Designing a minibinder against Killer suppression protein

A phenylalanine in the opening loop of Killer suppression protein, from an Acidimicrobiia bacterium, offers an aromatic ring at a site otherwise made of short helices and neighbouring loops. Our binder has 92 residues. Every structure here, and every gain, loss or tie, is computed rather than measured.

Target: MKLNFESPRFGSLCINQKLLVRKYGRPVADKVESRLSHLLSAATLEEMRHLPGGCHELKGNRNGQLAVTLHGGYRLIFRPGGSPVEGDAGLDWSSVNNRDGDCGLPLAVVH

Starting binder: QKLRRLKLKIKDKKGNTIKYSGLYVVNPKYKSVQGIFISKKGEPSISVKLDKDGKLDVEPSQSSDSKKPISEKEKEKAAKVFAEKVKKELKQ

Modelled complex:
């Protein structure tokens, strides 16, 4: 999938292993790198279901966002870009792909 | 898929050097390369893709605080540097 960063500051942090290690420690930083690799490599968001990290949709104040685990209770939060298809059972993950400008939008690392 | 790091240098229309730091992956299923490149604060990021047939797709990121668009000339230069550095990965 394409990746984009709405926040250039967060993007610069995510791609710089030294800054990630300084802020979160090496185990968390290594997992951020791994999760970004998965997002970049996936043809659709559905592929994230079959990868480590328990990728799942969020509810409430983070409705429309997804989480994937890192290390030590940290999570990477992201959302689909473009116009993802939503049905009664939630987001259609196969509709989030490189077609029609769809992308992954990493938003934050949270604990 | 191993995440790889790459740095790019391009010139803007004023002749200033813009430095990008980025990440890319080789997708072995599609024999393609996909990456994201970030510059200093205030510059748009660039999303890049190189497919098996050598087709190159370079797009600036969408950003709510984007201050200037990336020019077609800058896109072409970034595309050429990216293609040169990763071409061997697709042929191996």
């Amino acid at each position: 999938m394409k990746l984009n960063f709405e926040s250039p500051r967060f993007g610069s942090l995510c791609i710089n292993q030294k800054l990630l290690v300084r802020k979160y420690g090496r185990p968390v930083a290594d997992k951020v790198e791994s999760r970004l690799s998965h997002l970049l490599s996936a043809a659709t968001l559905e592929e994230m279901r079959h990868l480590p990290g328990g990728c799942h949709e969020l509810k409430g104040n983070r409705n429309g966002q997804l989480a994937v685990t890192l290390h030590g209770g940290y999570r990477l939060i992201f959302r689909p870009g473009g116009s993802p298809v939503e049905g009664d059972a939630g987001l259609d993950w196969s509709s989030v792909n490189n077609r029609d400008g769809d992308c992954g939008l990493p938003l934050a690392v949270v604990h | 898929q191993k995440l790889r790091r790459l740095k790019l240098k391009i010139k803007d229309k004023k002749g200033n050097t813009i430095k990008y730091s980025g990440l890319y992956v080789v997708n072995p299923k599609y024999k393609s390369v996909q990456g994201i490149f970030i510059s200093k604060k205030g510059e748009p990021s660039i999303s890049v893709k190189l497919d098996k047939d050598g087709k190159l797709d370079v797009e600036p990121s969408q950003s709510s605080d984007s201050k200037k668009p990336i020019s077609e000339k800058e896109k072409e230069k970034a595309a050429k540097v990216f293609a040169e550095k990763v071409k061997k990965e697709l042929k191996q």

The binder's L3 and V25 rest on the target's helical stretch from E33 to S41, and its R5 forms a salt bridge with E33. Its I36 and I38 cover the phenylalanine, F5. Each mutant is made from the incumbent, the best design so far, and compared with it. Substitutions always refer to the binder.

1. Does N27G/D57S leave predicted binding intact? Yes, essentially unchanged, and the starting design stays. Glycine gives up the hydrogen bond from N27, on strand 2, to the backbone of target S41, and binder Y30 leaves target A43. Position 57 has no lasting contact either way. That hydrogen bond seems dispensable.

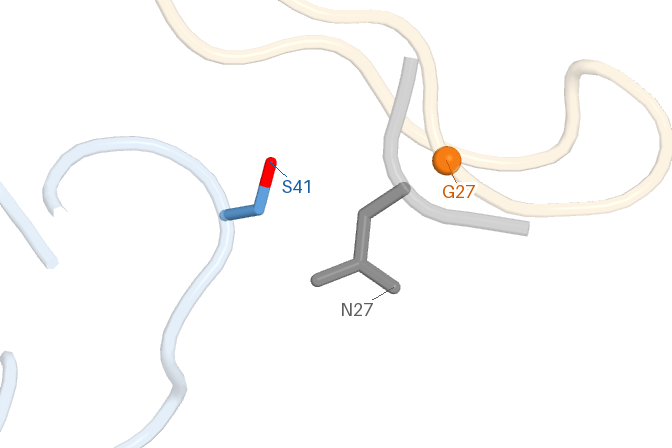
N27G beside target S41, with the old side chain gray, the new one orange and target residues blue. Dashes in these pictures mark polar contacts in a single prediction; the text counts only contacts that most of the models share.

2. Is it true that V25N/K49R changes predicted binding very little? No, it deteriorates. On strand 2, V25 packs against target S37, L40 and S41. Asparagine hydrogen-bonds to both serines and still meets L40, while position 49 only loses a faint contact. The new bonds may not repay the cost of taking an amide out of water.

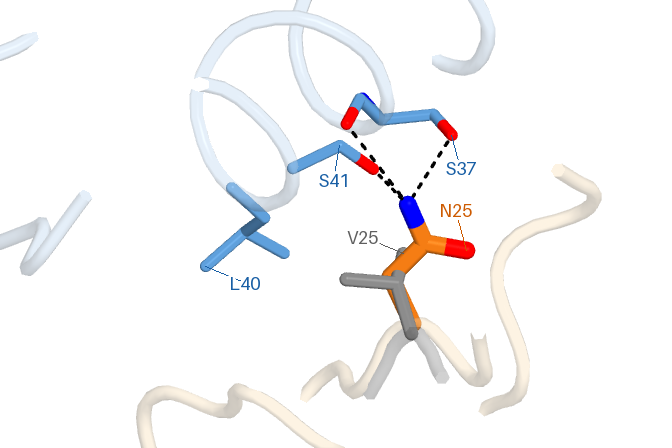
V25N with target S37, L40 and S41.

3. Should R5N/I38L bind worse than the incumbent? No, it is predicted to bind about the same, and is not adopted. On strand 3, leucine keeps isoleucine's contacts with target F5, G11 and I15. On strand 1, N5 loses the salt bridge to target E33 and the packing on Q17. Either these matter little or gains elsewhere offset them.

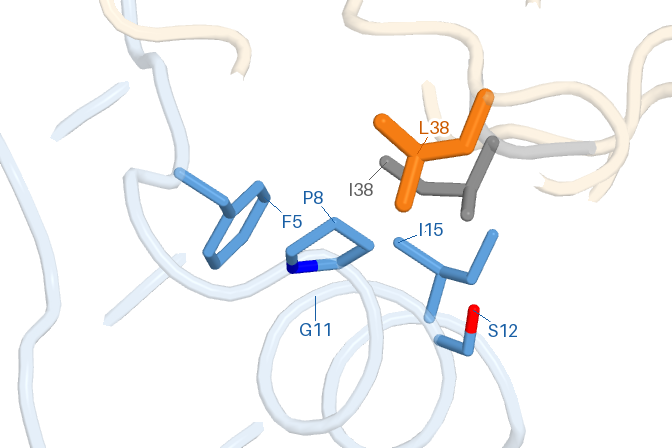
I38L with target F5, G11 and I15.

4. Is L3W/N27H a poorer binder? Yes, a far poorer one by prediction. Loop residue L3 had rested on target E33 and S37, but the mutant cannot be placed reliably, so its contacts are unknown. Tryptophan may be too bulky against the helix, though histidine could share the blame.

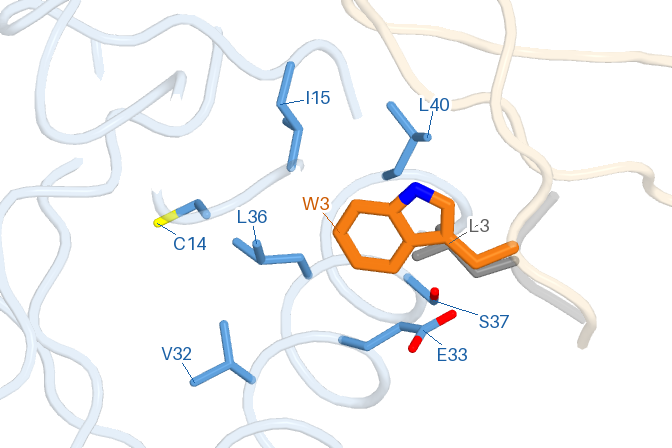
L3W with target E33, L36, S37 and L40.

5. Does Q1Y/I38E clear the bar set by the incumbent? No, its predicted binding falls far short. Y1 loses the backbone hydrogen bond to target S37 and the packing on S41. E38 leaves target F5 for S12 while staying against G11 and I15, where a partly buried charge could be costly.

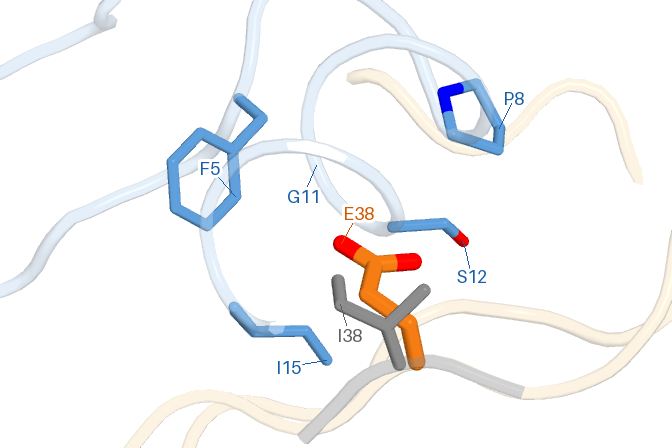
I38E with target F5, G11, S12 and I15.

6. What does I38Q/S66T do to affinity? Predicted affinity increases, and this becomes the incumbent. Q38 gives up target F5, keeps G11 and I15, and hydrogen-bonds to the backbone of P8. Unlike glutamate, its neutral amide can donate to a carbonyl. Binder R5 also gains a bond to the backbone of target C14. Loop position 66 stays out of contact, so glutamine is the likelier contributor, though it is not tested alone.

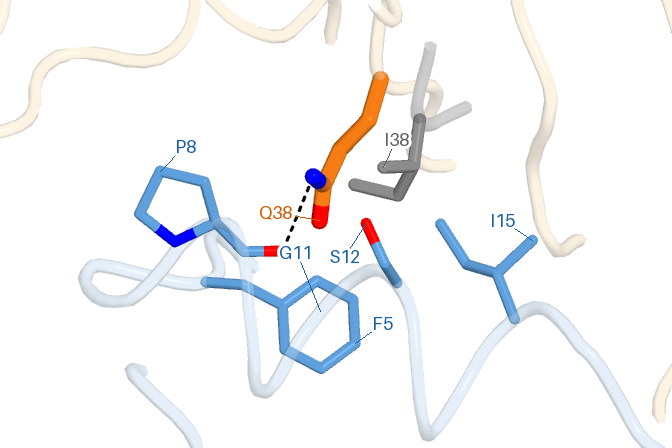
I38Q with target P8, G11 and I15.

7. Does S21H/V25N leave predicted binding intact? No, it impairs it severely. Position 21 only grazes target I15 before and after. N25 again bonds to target S37 and S41, while binder Q1 and Q34 lose packing. Valine looks preferable, but the contacts do not explain the size of this drop.

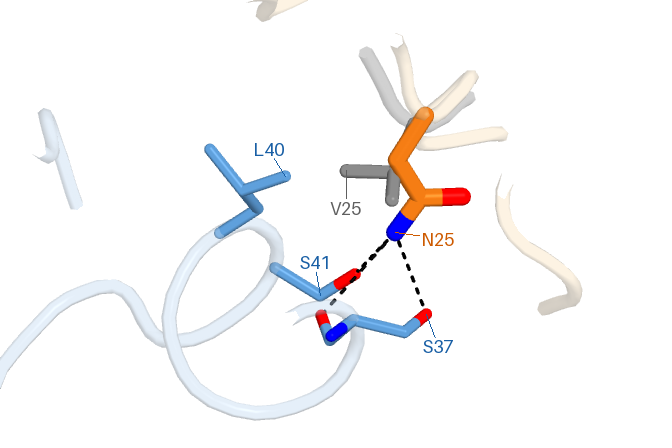
V25N with target S37, L40 and S41.

8. Is it true that Q38F/S63H makes little difference? No, predicted binding deteriorates sharply. F38 reaches target F5 but loses I15 and the bond to P8, which a phenyl ring cannot make. Loop residue H63 gains a bond to the backbone of target E6, evidently not enough to rescue the pair.

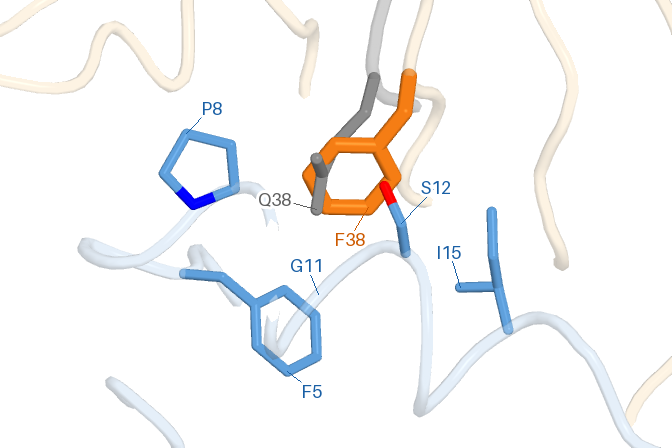
Q38F with target F5, P8, G11 and I15.

9. Should L3I/V25N bind worse than the incumbent? Yes, it is predicted to. I3 keeps target E33 and S37 and adds L36, N25 repeats its serine bonds, and binder R5 loses target C14 and I15. Asparagine at 25 has now lost with different partners, which suggests this spot suits a nonpolar side chain.

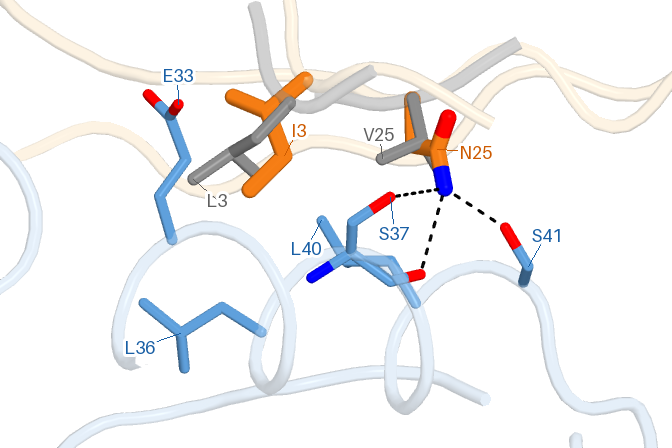
V25N and L3I with target E33, L36, S37, L40 and S41.

10. Is S45N/S63T a poorer binder? No, it is predicted to be better, and it takes over as incumbent. On strand 4, S45 only brushed target N4, whereas the longer asparagine hydrogen-bonds to N4 and the backbone of F5. T63 trades a faint contact with target E6 for packing on L105 and a bond from its own backbone to D102. Either substitution could help.

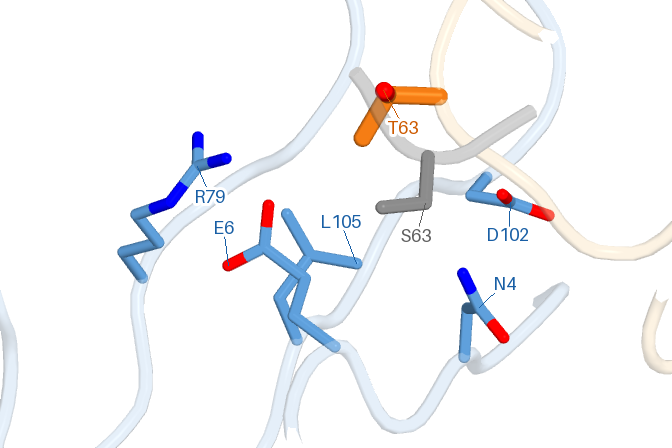
S63T with target E6, D102 and L105.

11. Does N45H/S61N clear the incumbent's bar? No, it is predicted to fall well short. H45 keeps a bond to target N4 but merely packs on F5, losing the backbone bond. On strand 5, N61 swaps serine's bond to target D102 for one to the backbone of target L3. The lost bond to F5 is one plausible cause.

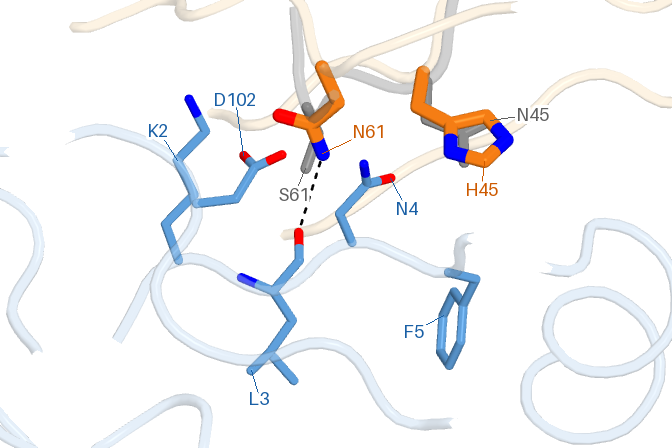
S61N and N45H with target L3, N4, F5 and D102.

12. How does Q38K/N45S affect affinity? Predicted affinity decreases greatly. Q38 had been hydrogen-bonding to target P8 and S12, but lysine only leans on them and leaves G11 and I15. S45 loses its hold on target N4 and F5. The amides appear valuable, though their shares cannot be separated.

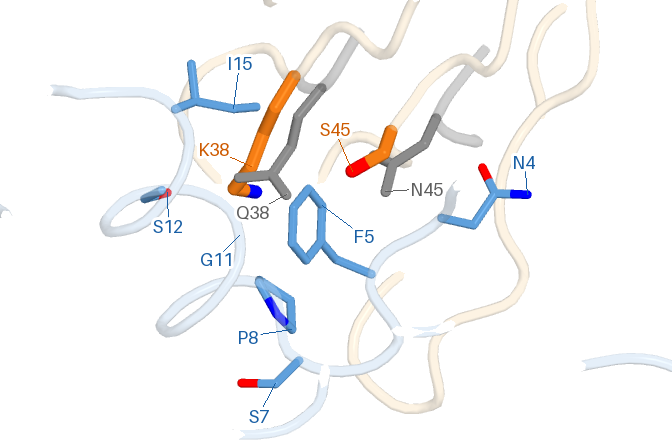
Q38K and N45S with target N4, F5, P8 and S12.

13. Does G22L/T63K leave predicted binding intact? No, it is badly impaired. K63 leaves target D102 and L105 for E6 and brings its positive charge near R79, which probably repels it. L22 makes no lasting contact, and replacing glycine might also disturb strand 2.

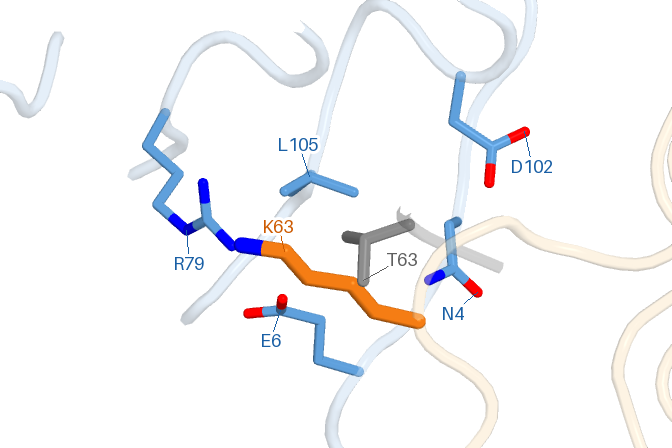
T63K with target E6, R79, D102 and L105.

14. Is it true that L3V/P60N barely changes predicted binding? No, it deteriorates. In the incumbent, binder L3 reaches target L36 as well as E33 and S37. The shorter valine misses L36, and binder R5 loses target C14 and I15. N60 only skims target N4, but removing proline may loosen strand 5.

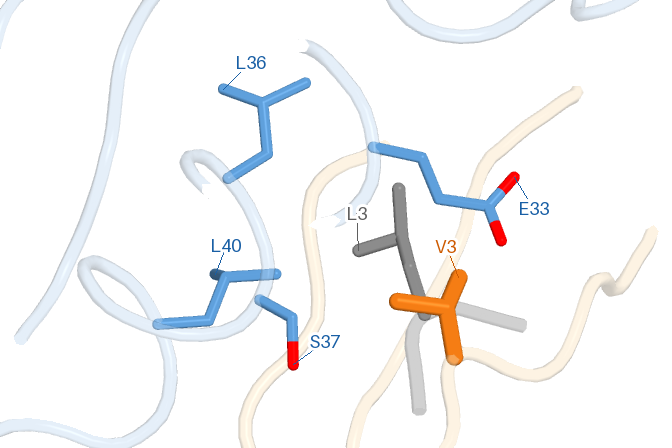
L3V with target E33, L36 and S37.

15. Should L3M/Q34F bind worse than the incumbent? Yes, far worse in the prediction. Methionine also misses target L36, so leucine's branched shape may matter as well as its length. On strand 3, F34 turns light contacts into packing on target K2 and N98, polar partners that may offer a phenyl ring little.

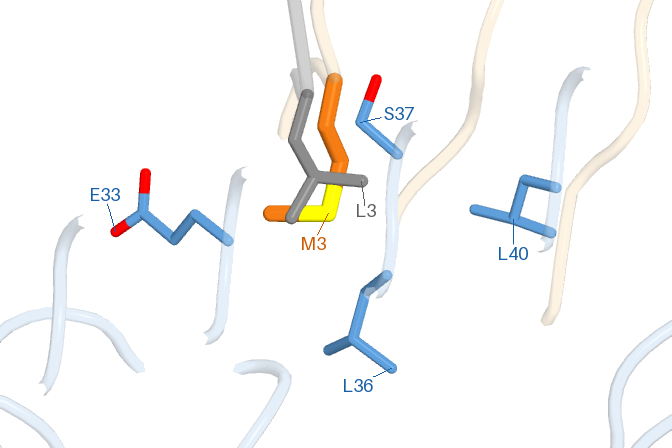
L3M with target E33, L36 and S37.

16. Is L3F/E59K a poorer binder? Yes, it is predicted to be much poorer, and no dependable arrangement of the complex emerges. The ring may crowd the target helix, while reversing the charge at 59, on strand 5, could repel target K2. Both explanations are conjecture.

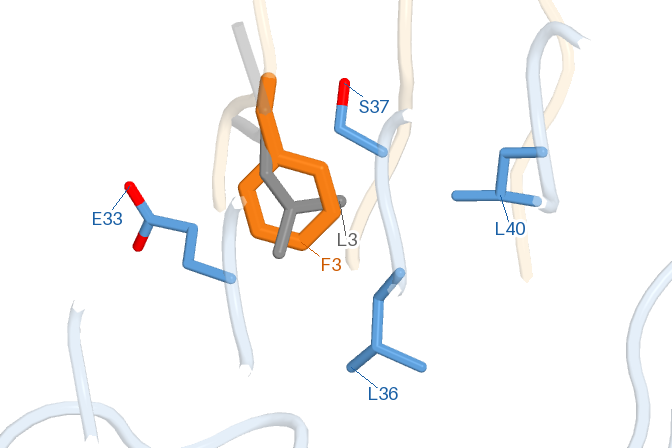
L3F with target E33, L36, S37 and L40.

17. Does Q34R/I36N clear the incumbent's bar? No, predicted binding falls far below it. On strand 3, I36 covers target L3, N4 and F5. Asparagine bonds to the backbone of that L3 but abandons the other residues, and R34 settles against the nonpolar target L40. Losing hydrophobic cover on F5 is a likely cost.

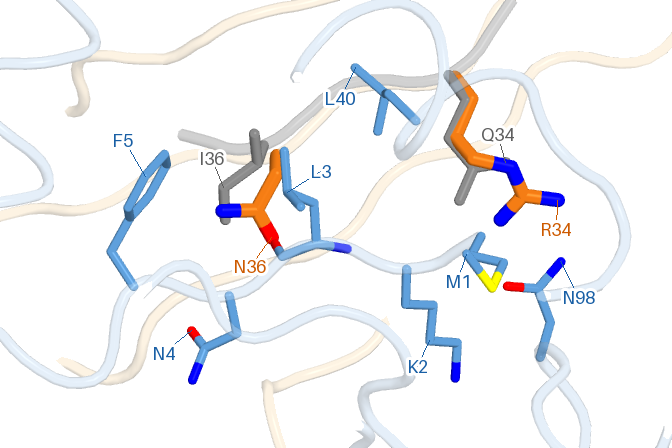
I36N and Q34R with target L3, N4, F5 and L40.

18. What is the effect of L3F/S47D on affinity? Predicted affinity decreases steeply. F3 meets target E33 and S37 but not L36, and binder R5 and L23 lose contacts. D47, on strand 4, only skirts the target's opening loop. This adds to the suspicion that aromatic rings fit position 3 poorly.

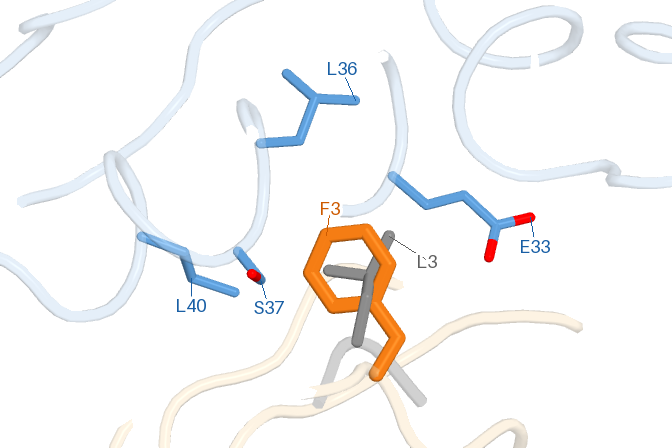
L3F with target E33, L36 and S37.

19. Does Q1P/S61M leave predicted binding intact? Yes, and it improves it, giving a new incumbent. P1 retains the backbone bond to target S37 and packs on S41. M61 gives up the bond to target D102, keeps N4 and reaches C103, a suitable partner for its nonpolar chain. Nearby, binder S64 bonds to the backbone of target E6 and D65 meets P8. Credit may belong to either substitution.

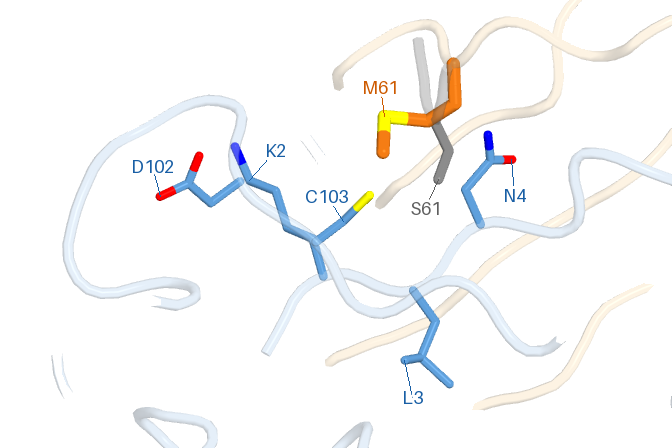
S61M with target N4, D102 and C103.

The best design overall is this last mutant, carrying Q1P/I38Q/S45N/S61M/S63T/S66T. It is predicted to bind far better than the start, with a confidently modelled interface in which T63 now rests on target P8.

Final binder: PKLRRLKLKIKDKKGNTIKYSGLYVVNPKYKSVQGIFQSKKGEPNISVKLDKDGKLDVEPMQTSDTKKPISEKEKEKAAKVFAEKVKKELKQ

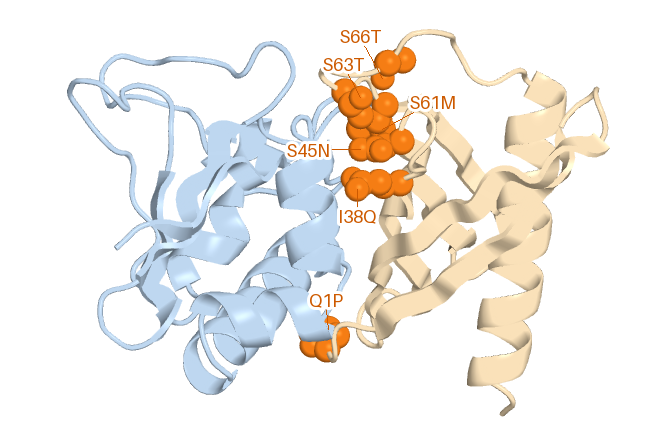
The final complex, with the target pale blue, the binder pale orange and side chains that differ from the start as orange spheres.

What does this target want? The predictions favor moderately sized nonpolar side chains: leucine at binder position 3 and valine at 25 against the target's E33 to S41 stretch, and isoleucine at 36 over F5. They favor neutral amides where the target offers its backbone, with glutamine at 38 for P8 and asparagine at 45 for F5. Proline at 1, methionine at 61 and threonine at 63 complete the favored set, while the side-chain contacts of binder R5 and N27 seem negotiable.

The predictions argue against aromatics at 3 or 38, a charge at 38, asparagine at 25 or 36, and lysine at 63 near target R79. Because substitutions always come in pairs, these preferences are inferences, firmest where the same pattern recurs with different partners.